A nanobody against Kitasatospora N-acetylglutamate synthase

The surface this nanobody covers is a patch of strands and neighbouring loops on N-acetylglutamate synthase from an unclassified Kitasatospora. The sequence shown may be one domain of the enzyme.

Target: MNPRHLDYDGRRFHAPDGDRRTVAVYHQQDDLVWGEITGGAIRRGWTAGTRQPDGTLAMGYTFVLTTGEVVCGHTRNTPSLTPDGRIRLQETWHRYGPHPTTGTSTIEEITP

Starting nanobody: QVQLQESGGGLVQAGDSLRLSCAASGRTSSIYIMGWFRQAPGKEREFVAASNGNTMESDSVKGRFTISRNNAKNTVYLQMNSLKPEDTAVYYCVALDSKDRFGVGHEEAYDYWGQGTQVTVSS

Backbone model:
């Protein structure tokens, strides 16, 4: 499987080292990728963007947290495959707002 | 019950480097995130950096400060390079035992706070 041509449609993700109740469901049409995120500290979340020619995802996101806080940002997601063939995304993200913050995280496809 | 003990603060000149340390003791096996906030005179507390293995850092210190963590010692470090007078502040170690990482820039998310260590950068 070539990571530059991964198909994200219908795939579900969680953070393996985080709150696994937070689940993202991805969808794809051509190079357009989008998704919804729910669970854990996220009341509702959305992401949208494109798969780039190099296979990375360039995505913007908006989360409404259970606290009522709204978190917005963007992420560049670099795909790889786990040893058992699931998609792993290494995220380099930037959150907007009065105290802008940059960080990293990892999400992995949930085993079917 | 987690206790946090900062060390490494002091008086330095602009352009110098300084390394802060924070050791956690007590019920440390549940700690998910460790990090740093700071408060300059007359200002509100602001997020500096945090780590859960991955790093998160305020844009105000990006490229100058590096957070690192030694999980075996339950210790977090803040390497501060190219210090400026505006970095003068009390630096607080913080810890969070919840995996809810989405609010990490907000002081209200953190369960445990150290007493703080003073960093003063003279011009």
């Amino acid at each position: 499987m070539n990571p530059r041509h991964l198909d994200y449609d219908g795939r579900r993700f969680h953070a393996p080292d985080g709150d696994r109740r937070t689940v993202a469901v991805y969808h794809q049409q051509d190079d357009l990728v989008w998704g919804e995120i729910t669970g854990g500290a996220i009341r509702r979340g959305w992401t949208a963007g494109t798969r780039q020619p190099d296979g990375t995802l360039a995505m913007g996101y908006t989360f409404v947290l259970t606290t009522g806080e709204v978190v917005c940002g963007h992420t560049r997601n670099t795909p790889s495959l786990t040893p058992d063939g699931r998609i792993r995304l290494q995220e380099t993200w930037h959150r907007y707002g009065p105290h802008p913050t940059t960080g990293t995280s990892t999400i992995e496809e949930i085993t079917p | 019950q987690v206790q946090l003990q900062e060390s490494g603060g002091g008086l330095v000149q602009a352009g110098d480097s300084l390394r802060l340390s924070c050791a956690a003791s007590g019920r440390t096996s549940s700690i998910y995130i460790m990090g740093w906030f700071r408060q300059a005179p007359g200002k509100e507390r602001e997020f500096v950096a945090a780590s859960n293995g991955n790093t998160m850092e305020s844009d105000s210190v990006k490229g100058r400060f590096t957070i690192s963590r030694n999980n075996a010692k339950n210790t977090v470090y803040l390497q501060m390079n190219s210090l400026k007078p505006e970095d003068t502040a009390v630096y607080y170690c913080v810890a969070l035992d919840s995996k809810d990482r989405f609010g990490v820039g907000h002081e209200e998310a953190y369960d445990y706070w150290g007493q703080g260590t003073q960093v003063t950068v003279s011009s």

Every structure here is predicted, and every verdict on binding is computed from those structures rather than measured. Numbering is sequential along each chain. Mutations are always in the binder, and each mutant is built on the working design, the best so far, and compared with it.

Q: Binder Asp100 rests on target Ala41, while Tyr32, Ser58 and Arg101 only graze the target. Are Tyr32Thr, Ser58Asp, Asp100Arg and Arg101Leu bad news for binding?

A: Yes, very bad news in the prediction. No reliable pose emerges, so contacts cannot show which mutation is responsible.

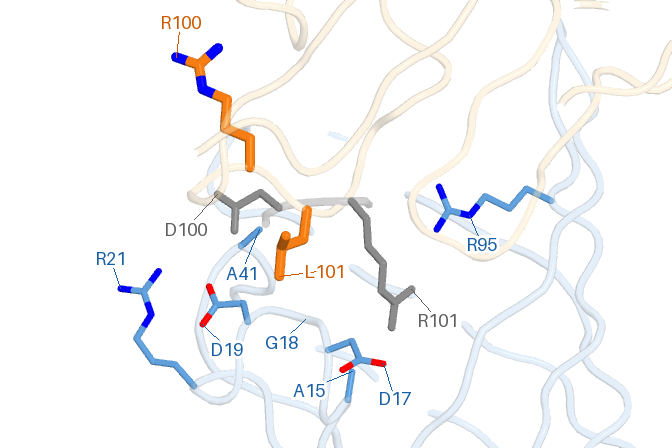
Arg101Leu and Asp100Arg, overlaid on the earlier pose near target Asp19, Ala41 and Arg95, with old side chains gray, new ones orange and target residues blue. These views use one predicted model apiece and draw its polar contacts as dashes; the text counts only contacts that most of the models share.

Q: In CDR3, binder Phe102 lies against target Thr22, Ile42, Phe63 and Leu65. In CDR2, Asn54 hydrogen-bonds to target Thr104, and Glu57 pairs backbones with target Thr102. Does combining Tyr32His, Asn54Gly, Glu57Ile and Phe102Asn gain or lose affinity?

A: It loses predicted affinity. Ile57 keeps the backbone pairing, but His32 has no steady contact and Gly54 only brushes target Thr104. Asn102 keeps its backbone bond to target Arg95 yet packs against Leu65 alone. A small polar group probably covers this greasy patch poorly.

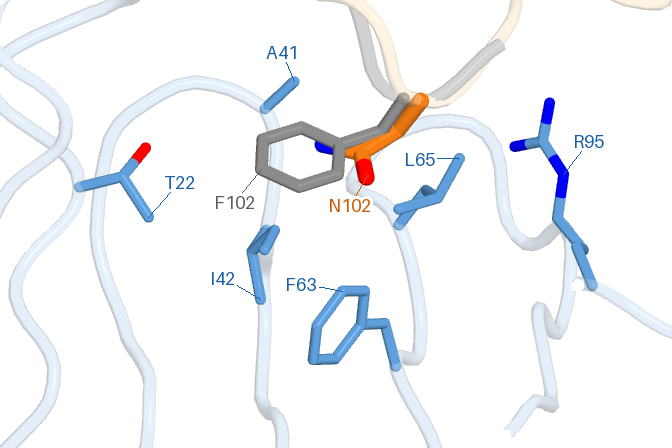
Phe102Asn beside target Thr22, Ile42, Phe63 and Leu65.

Q: Should Asn54Ser, Glu57Ser and Phe102Val, which shrink three of those same contacting residues, be avoided?

A: As a set, yes: predicted binding drops steeply, with no dependable pose. Valine is hydrophobic but may be too short to replace the ring.

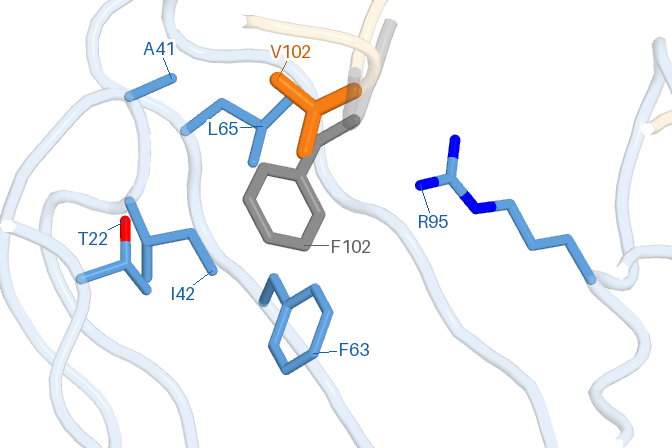
Phe102Val beside target Thr22, Ile42, Phe63 and Leu65.

Q: Binder Ser58 skims target Pro100 and Thr101, Asp100 meets target Ala41, and Val104 skims target Arg95. What happens with Ser58Gln, Asp100Arg and Val104Leu?

A: Modelled binding deteriorates badly, and the binder finds no convincing placement. All three side chains grow and one reverses charge, so crowding or electrostatics could be responsible.

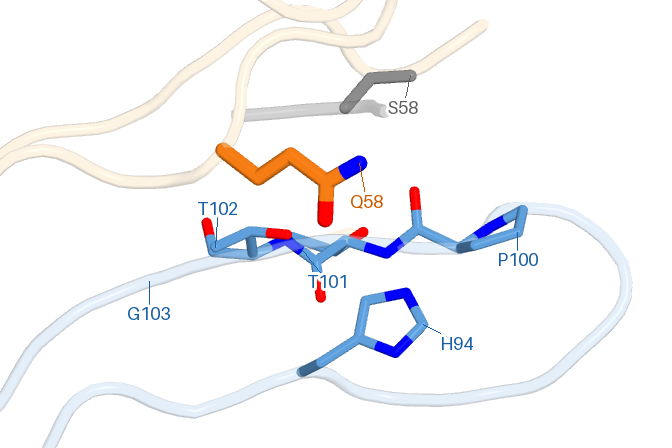
Ser58Gln, overlaid on the earlier pose near target Pro100 and Thr101.

Q: Binder Tyr32 brushes target Asp17 and Gly18, Glu57 pairs with the target's strand, and Phe102 covers the greasy patch. Does a mutant with Tyr32Trp, Glu57Lys and Phe102Asp outperform the working design?

A: No, it is predicted to underperform by far, with no settled pose. Burying a carboxylate against hydrophobic residues is costly, making Asp102 a plausible cause.

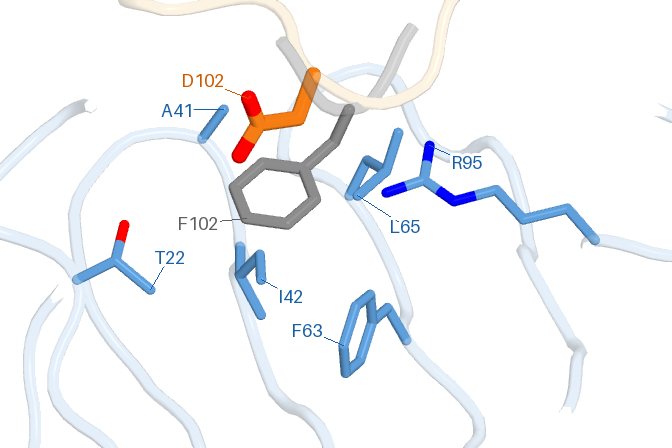
Phe102Asp beside target Ile42, Phe63 and Leu65.

Q: Binder Met56 leans on target Trp93, Asn54 bonds to target Thr104, and Val104 is close to target Arg95. Are Asn54Ser, Met56Thr and Val104Asp bad news?

A: Yes, computed binding falls sharply and no trustworthy pose remains. Threonine may lack methionine's reach toward the tryptophan, though its effect is not isolated.

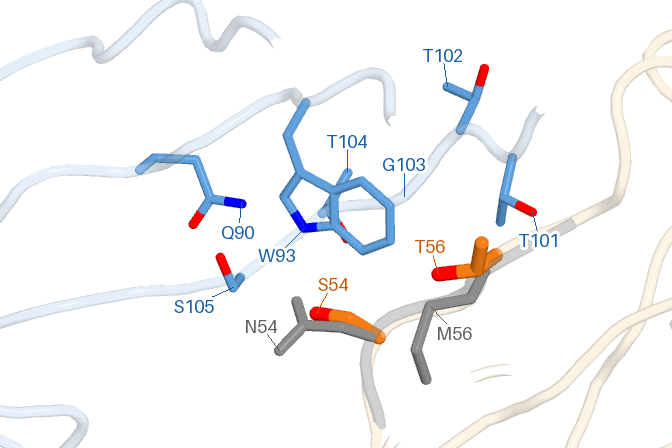
Met56Thr and Asn54Ser, overlaid on the earlier pose near target Trp93 and Thr104.

Q: Binder Asp59 hydrogen-bonds to target His94, Thr102 and the Pro100 backbone. Lys99 touches target Gly18 and Asp19, Arg101 grazes target Arg95, and His106 bonds to target Glu69. Do Asp59Asn, Lys99Tyr, Arg101Asp and His106Asn gain or lose affinity?

A: They lose much predicted affinity. Tyr99 keeps its packing and Asp101 forms a salt bridge with target Arg95, but Asn59 retains only the Thr102 bond. Asn106 lets go of target Glu69, and Asn54 loses its bond too. One new salt bridge apparently cannot repay these losses.

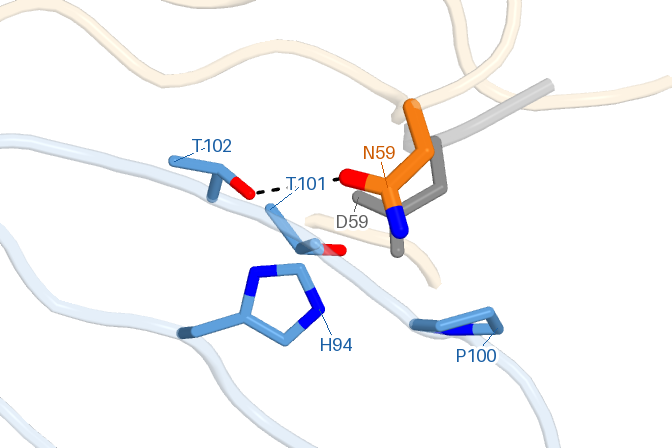
Asp59Asn beside target His94, Pro100 and Thr102.

Q: Binder Asn54 bonds to target Thr104, whereas Asp97 and Glu107 have no lasting contact. Should the combination of Asn54Gly, Asp97Arg and Glu107Pro be avoided?

A: Yes, predicted binding plunges, leaving no reliable pose. Proline restricts the backbone and might reshape CDR3, but that is conjecture.

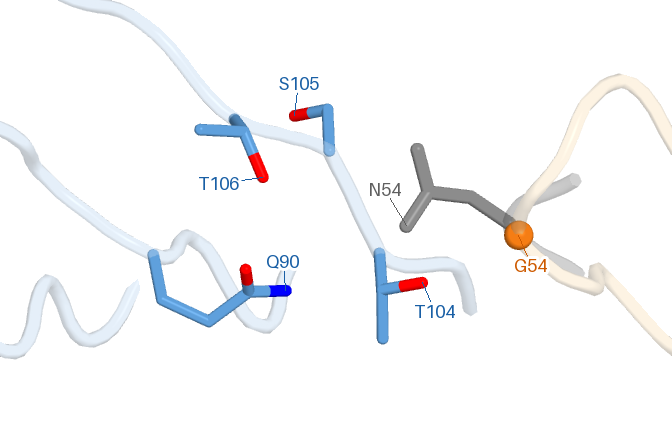
Asn54Gly, overlaid on the earlier pose near target Thr104 and Ser105.

Q: Binder Asn54, Thr55 and Asp59 all hydrogen-bond along the target's strand, and Phe102 sits on the greasy patch. What happens with Asn54Thr, Thr55Asn, Asp59Thr and Phe102Gly?

A: Expected binding deteriorates greatly, and no credible complex forms. Removing the ring while altering the strand contacts probably weakens both areas at once.

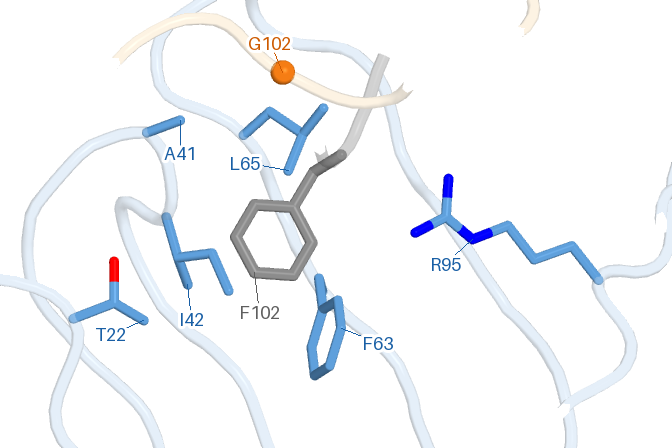
Phe102Gly, overlaid on the earlier pose near target Ile42, Phe63 and Leu65.

Q: Binder Tyr32 and Arg101 touch the target only lightly, and Asn54 bonds to target Thr104. Do Tyr32Leu, Asn54Leu and Arg101Tyr outperform the working design?

A: No, they underperform heavily in the model. The pose is too uncertain for contacts to explain why.

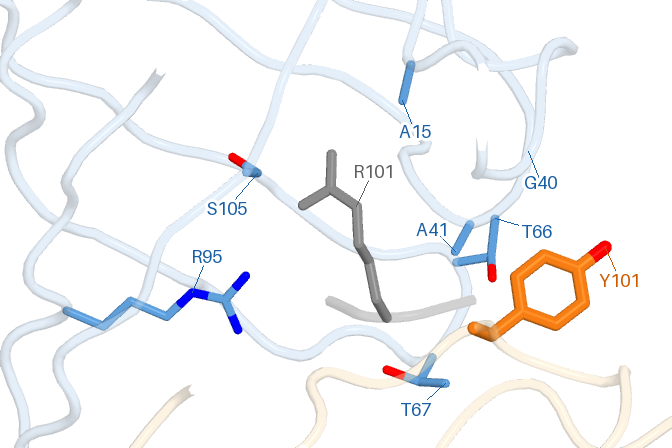
Arg101Tyr, overlaid on the earlier pose near target Ala15, Ala41 and Arg95.

Q: Binder Glu57 pairs backbones with target Thr102, Gly105 makes no steady contact, and His106 bonds to target Glu69. Are Glu57Ile, Gly105Leu and His106Asn bad news?

A: No, they are predicted to be good news, and this mutant becomes the working design. Ile57 and Asn106 preserve those bonds, and Leu105 now packs against target Arg95 and Thr101. Elsewhere, Thr55 adds a bond to target Thr104 and Lys99 one to the target's Asp17 backbone, while some CDR3 packing is lost. Leucine plausibly fills unused space, and isoleucine suits a strand, though neither is tested alone.

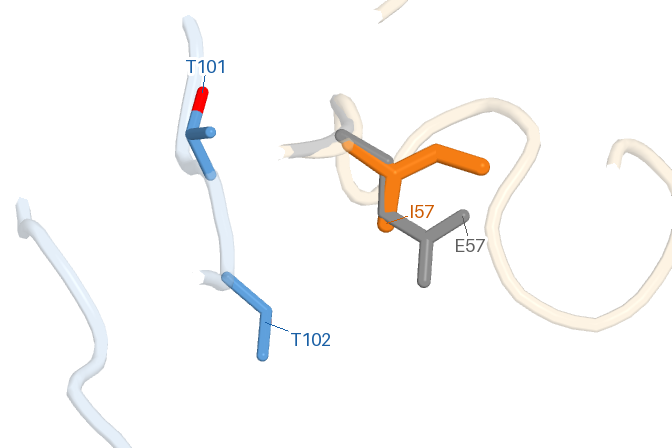
Glu57Ile beside target Thr101 and Thr102.

Q: Binder Asn54 and Ile57 line the target's strand, Lys99 bonds to target Asp17, and Asp100 now only skirts target Ala41. Do Asn54Gly, Ile57Tyr, Lys99Arg and Asp100Ala gain or lose affinity?

A: They lose a great deal of predicted affinity. Without a dependable pose, the loss cannot be traced to any one mutation.

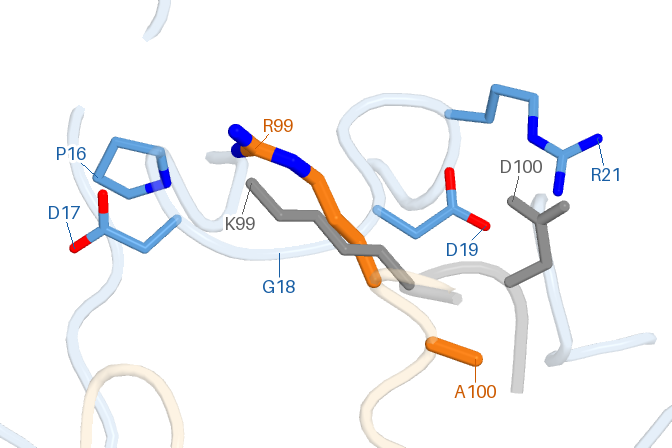
Lys99Arg and Asp100Ala near target Asp17, Gly18 and Asp19.

Q: Binder Asp97 has no steady contact, Arg101 brushes target Ala41, and Gly103 brushes target Arg95. Should Asp97Arg, Arg101Ile and Gly103Leu be avoided?

A: No, they boost predicted binding, and all three enter the working design. Arg97 still has no steady partner, Ile101 grazes target Trp93 and Ser105, and Leu103 grazes target Ala41, Leu65 and Thr67. Asp100 again rests on target Ala41 and Phe102 bonds to target Arg95, while Lys99 and Asn106 lose their hydrogen bonds. These contacts explain little; replacing glycine may steady the loop.

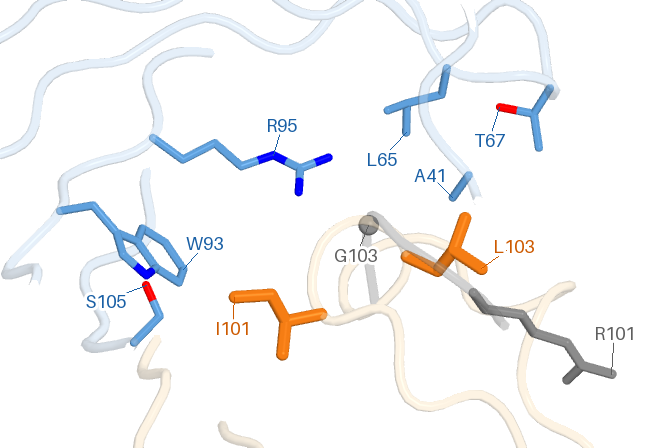
Gly103Leu and Arg101Ile near target Ala41, Leu65, Thr67 and Trp93.

Q: Binder Ile57 pairs with target Thr102, Ser58 and Ile101 touch lightly, and Asp100 rests on target Ala41 near the like-charged Asp19. What happens with Ile57Asp, Ser58Glu, Asp100Gly and Ile101Val?

A: Predicted binding deteriorates severely, with no convincing pose. Any relief from charge repulsion may be outweighed by a looser CDR3 or by two new acids in CDR2.

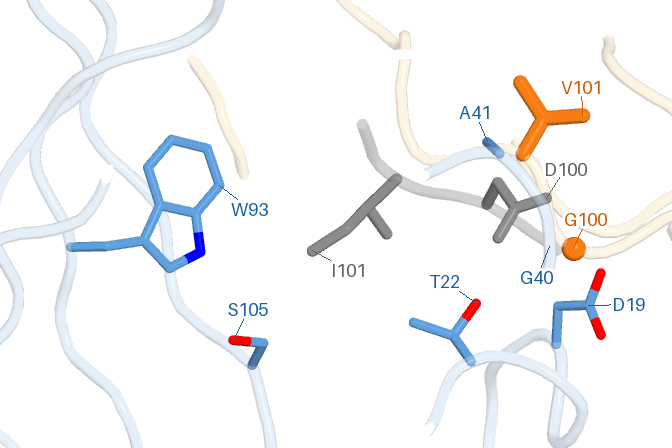
Asp100Gly and Ile101Val, overlaid on the earlier pose near target Asp19, Ala41 and Trp93.

Q: Binder Met56 meets target Trp93, Phe102 covers target Ile42, Phe63 and Leu65, and Leu103 sits at that patch's edge. Do Met56Trp, Phe102Tyr and Leu103Val outperform the working design?

A: No, they fall far short in the prediction. Trp56 still meets target Trp93 and adds Gly103, while Val103 only grazes target Ala41. Tyr102 picks up target Thr22 but loses Leu65 and the Arg95 bond. Its hydroxyl may shift the ring, a cost that new contacts with target Asp17 and Asp19 seemingly fail to offset.

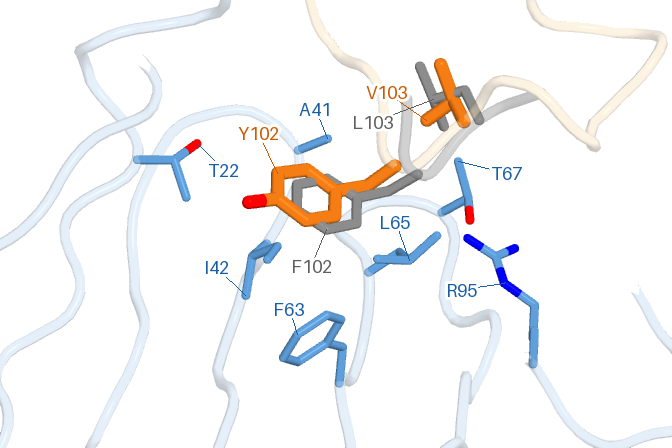
Phe102Tyr and Leu103Val near target Thr22, Ala41, Ile42 and Phe63.

Q: Binder Asn52 brushes target Asp17, Asn54 bonds to target Thr104, Leu96 has no steady contact, and Lys99 rests on target Gly18. Are Asn52Gln, Asn54Gly, Leu96Met and Lys99Arg bad news?

A: No, the model reads them as good news, and they are carried forward. Gln52 and Arg99 both hydrogen-bond to the target's Asp17 backbone, probably helped by their greater reach. Met96 makes no lasting contact, and Gly54 gives up the bond to target Thr104. Asn54Gly and Lys99Arg also appear in weaker mutants, so accompanying mutations seem to matter.

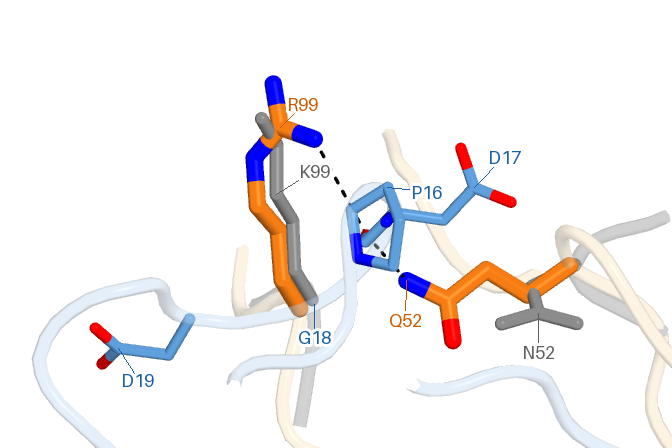
Lys99Arg and Asn52Gln beside target Pro16, Asp17, Gly18 and Asp19.

This mutant is the best overall, with a confidently modelled interface and predicted binding far better than at the start.

Final nanobody: QVQLQESGGGLVQAGDSLRLSCAASGRTSSIYIMGWFRQAPGKEREFVAASQGGTMISDSVKGRFTISRNNAKNTVYLQMNSLKPEDTAVYYCVAMRSRDIFLVLNEEAYDYWGQGTQVTVSS

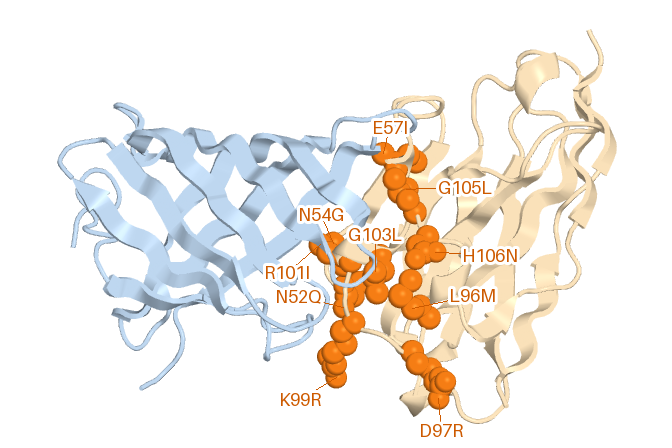
The final complex, with the target pale blue, the binder pale orange and side chains that differ from the start as orange spheres.

What does this target want? The predictions favor a CDR2 that pairs backbones with the target's strand through Thr55 and Ile57, with Asp59 bonding to target His94 and Thr102, and Met56 against target Trp93. Framework Phe47 and Lys62 add support at target Thr101 and Thr102.

In CDR3, they favor Phe102 on target Ile42, Phe63 and Leu65, with aliphatic side chains nearby at binder positions 101, 103 and 105. Long hydrogen-bond donors at binder positions 52 and 99 suit the target's Asp17 backbone.

They argue against replacing binder Phe102, even with tyrosine, or Asp59, Met56, Tyr32 or Asp100, despite the last one's acidic neighbour. Every mutant that does so fares worse, although each carries other mutations, so these remain inferences from combinations.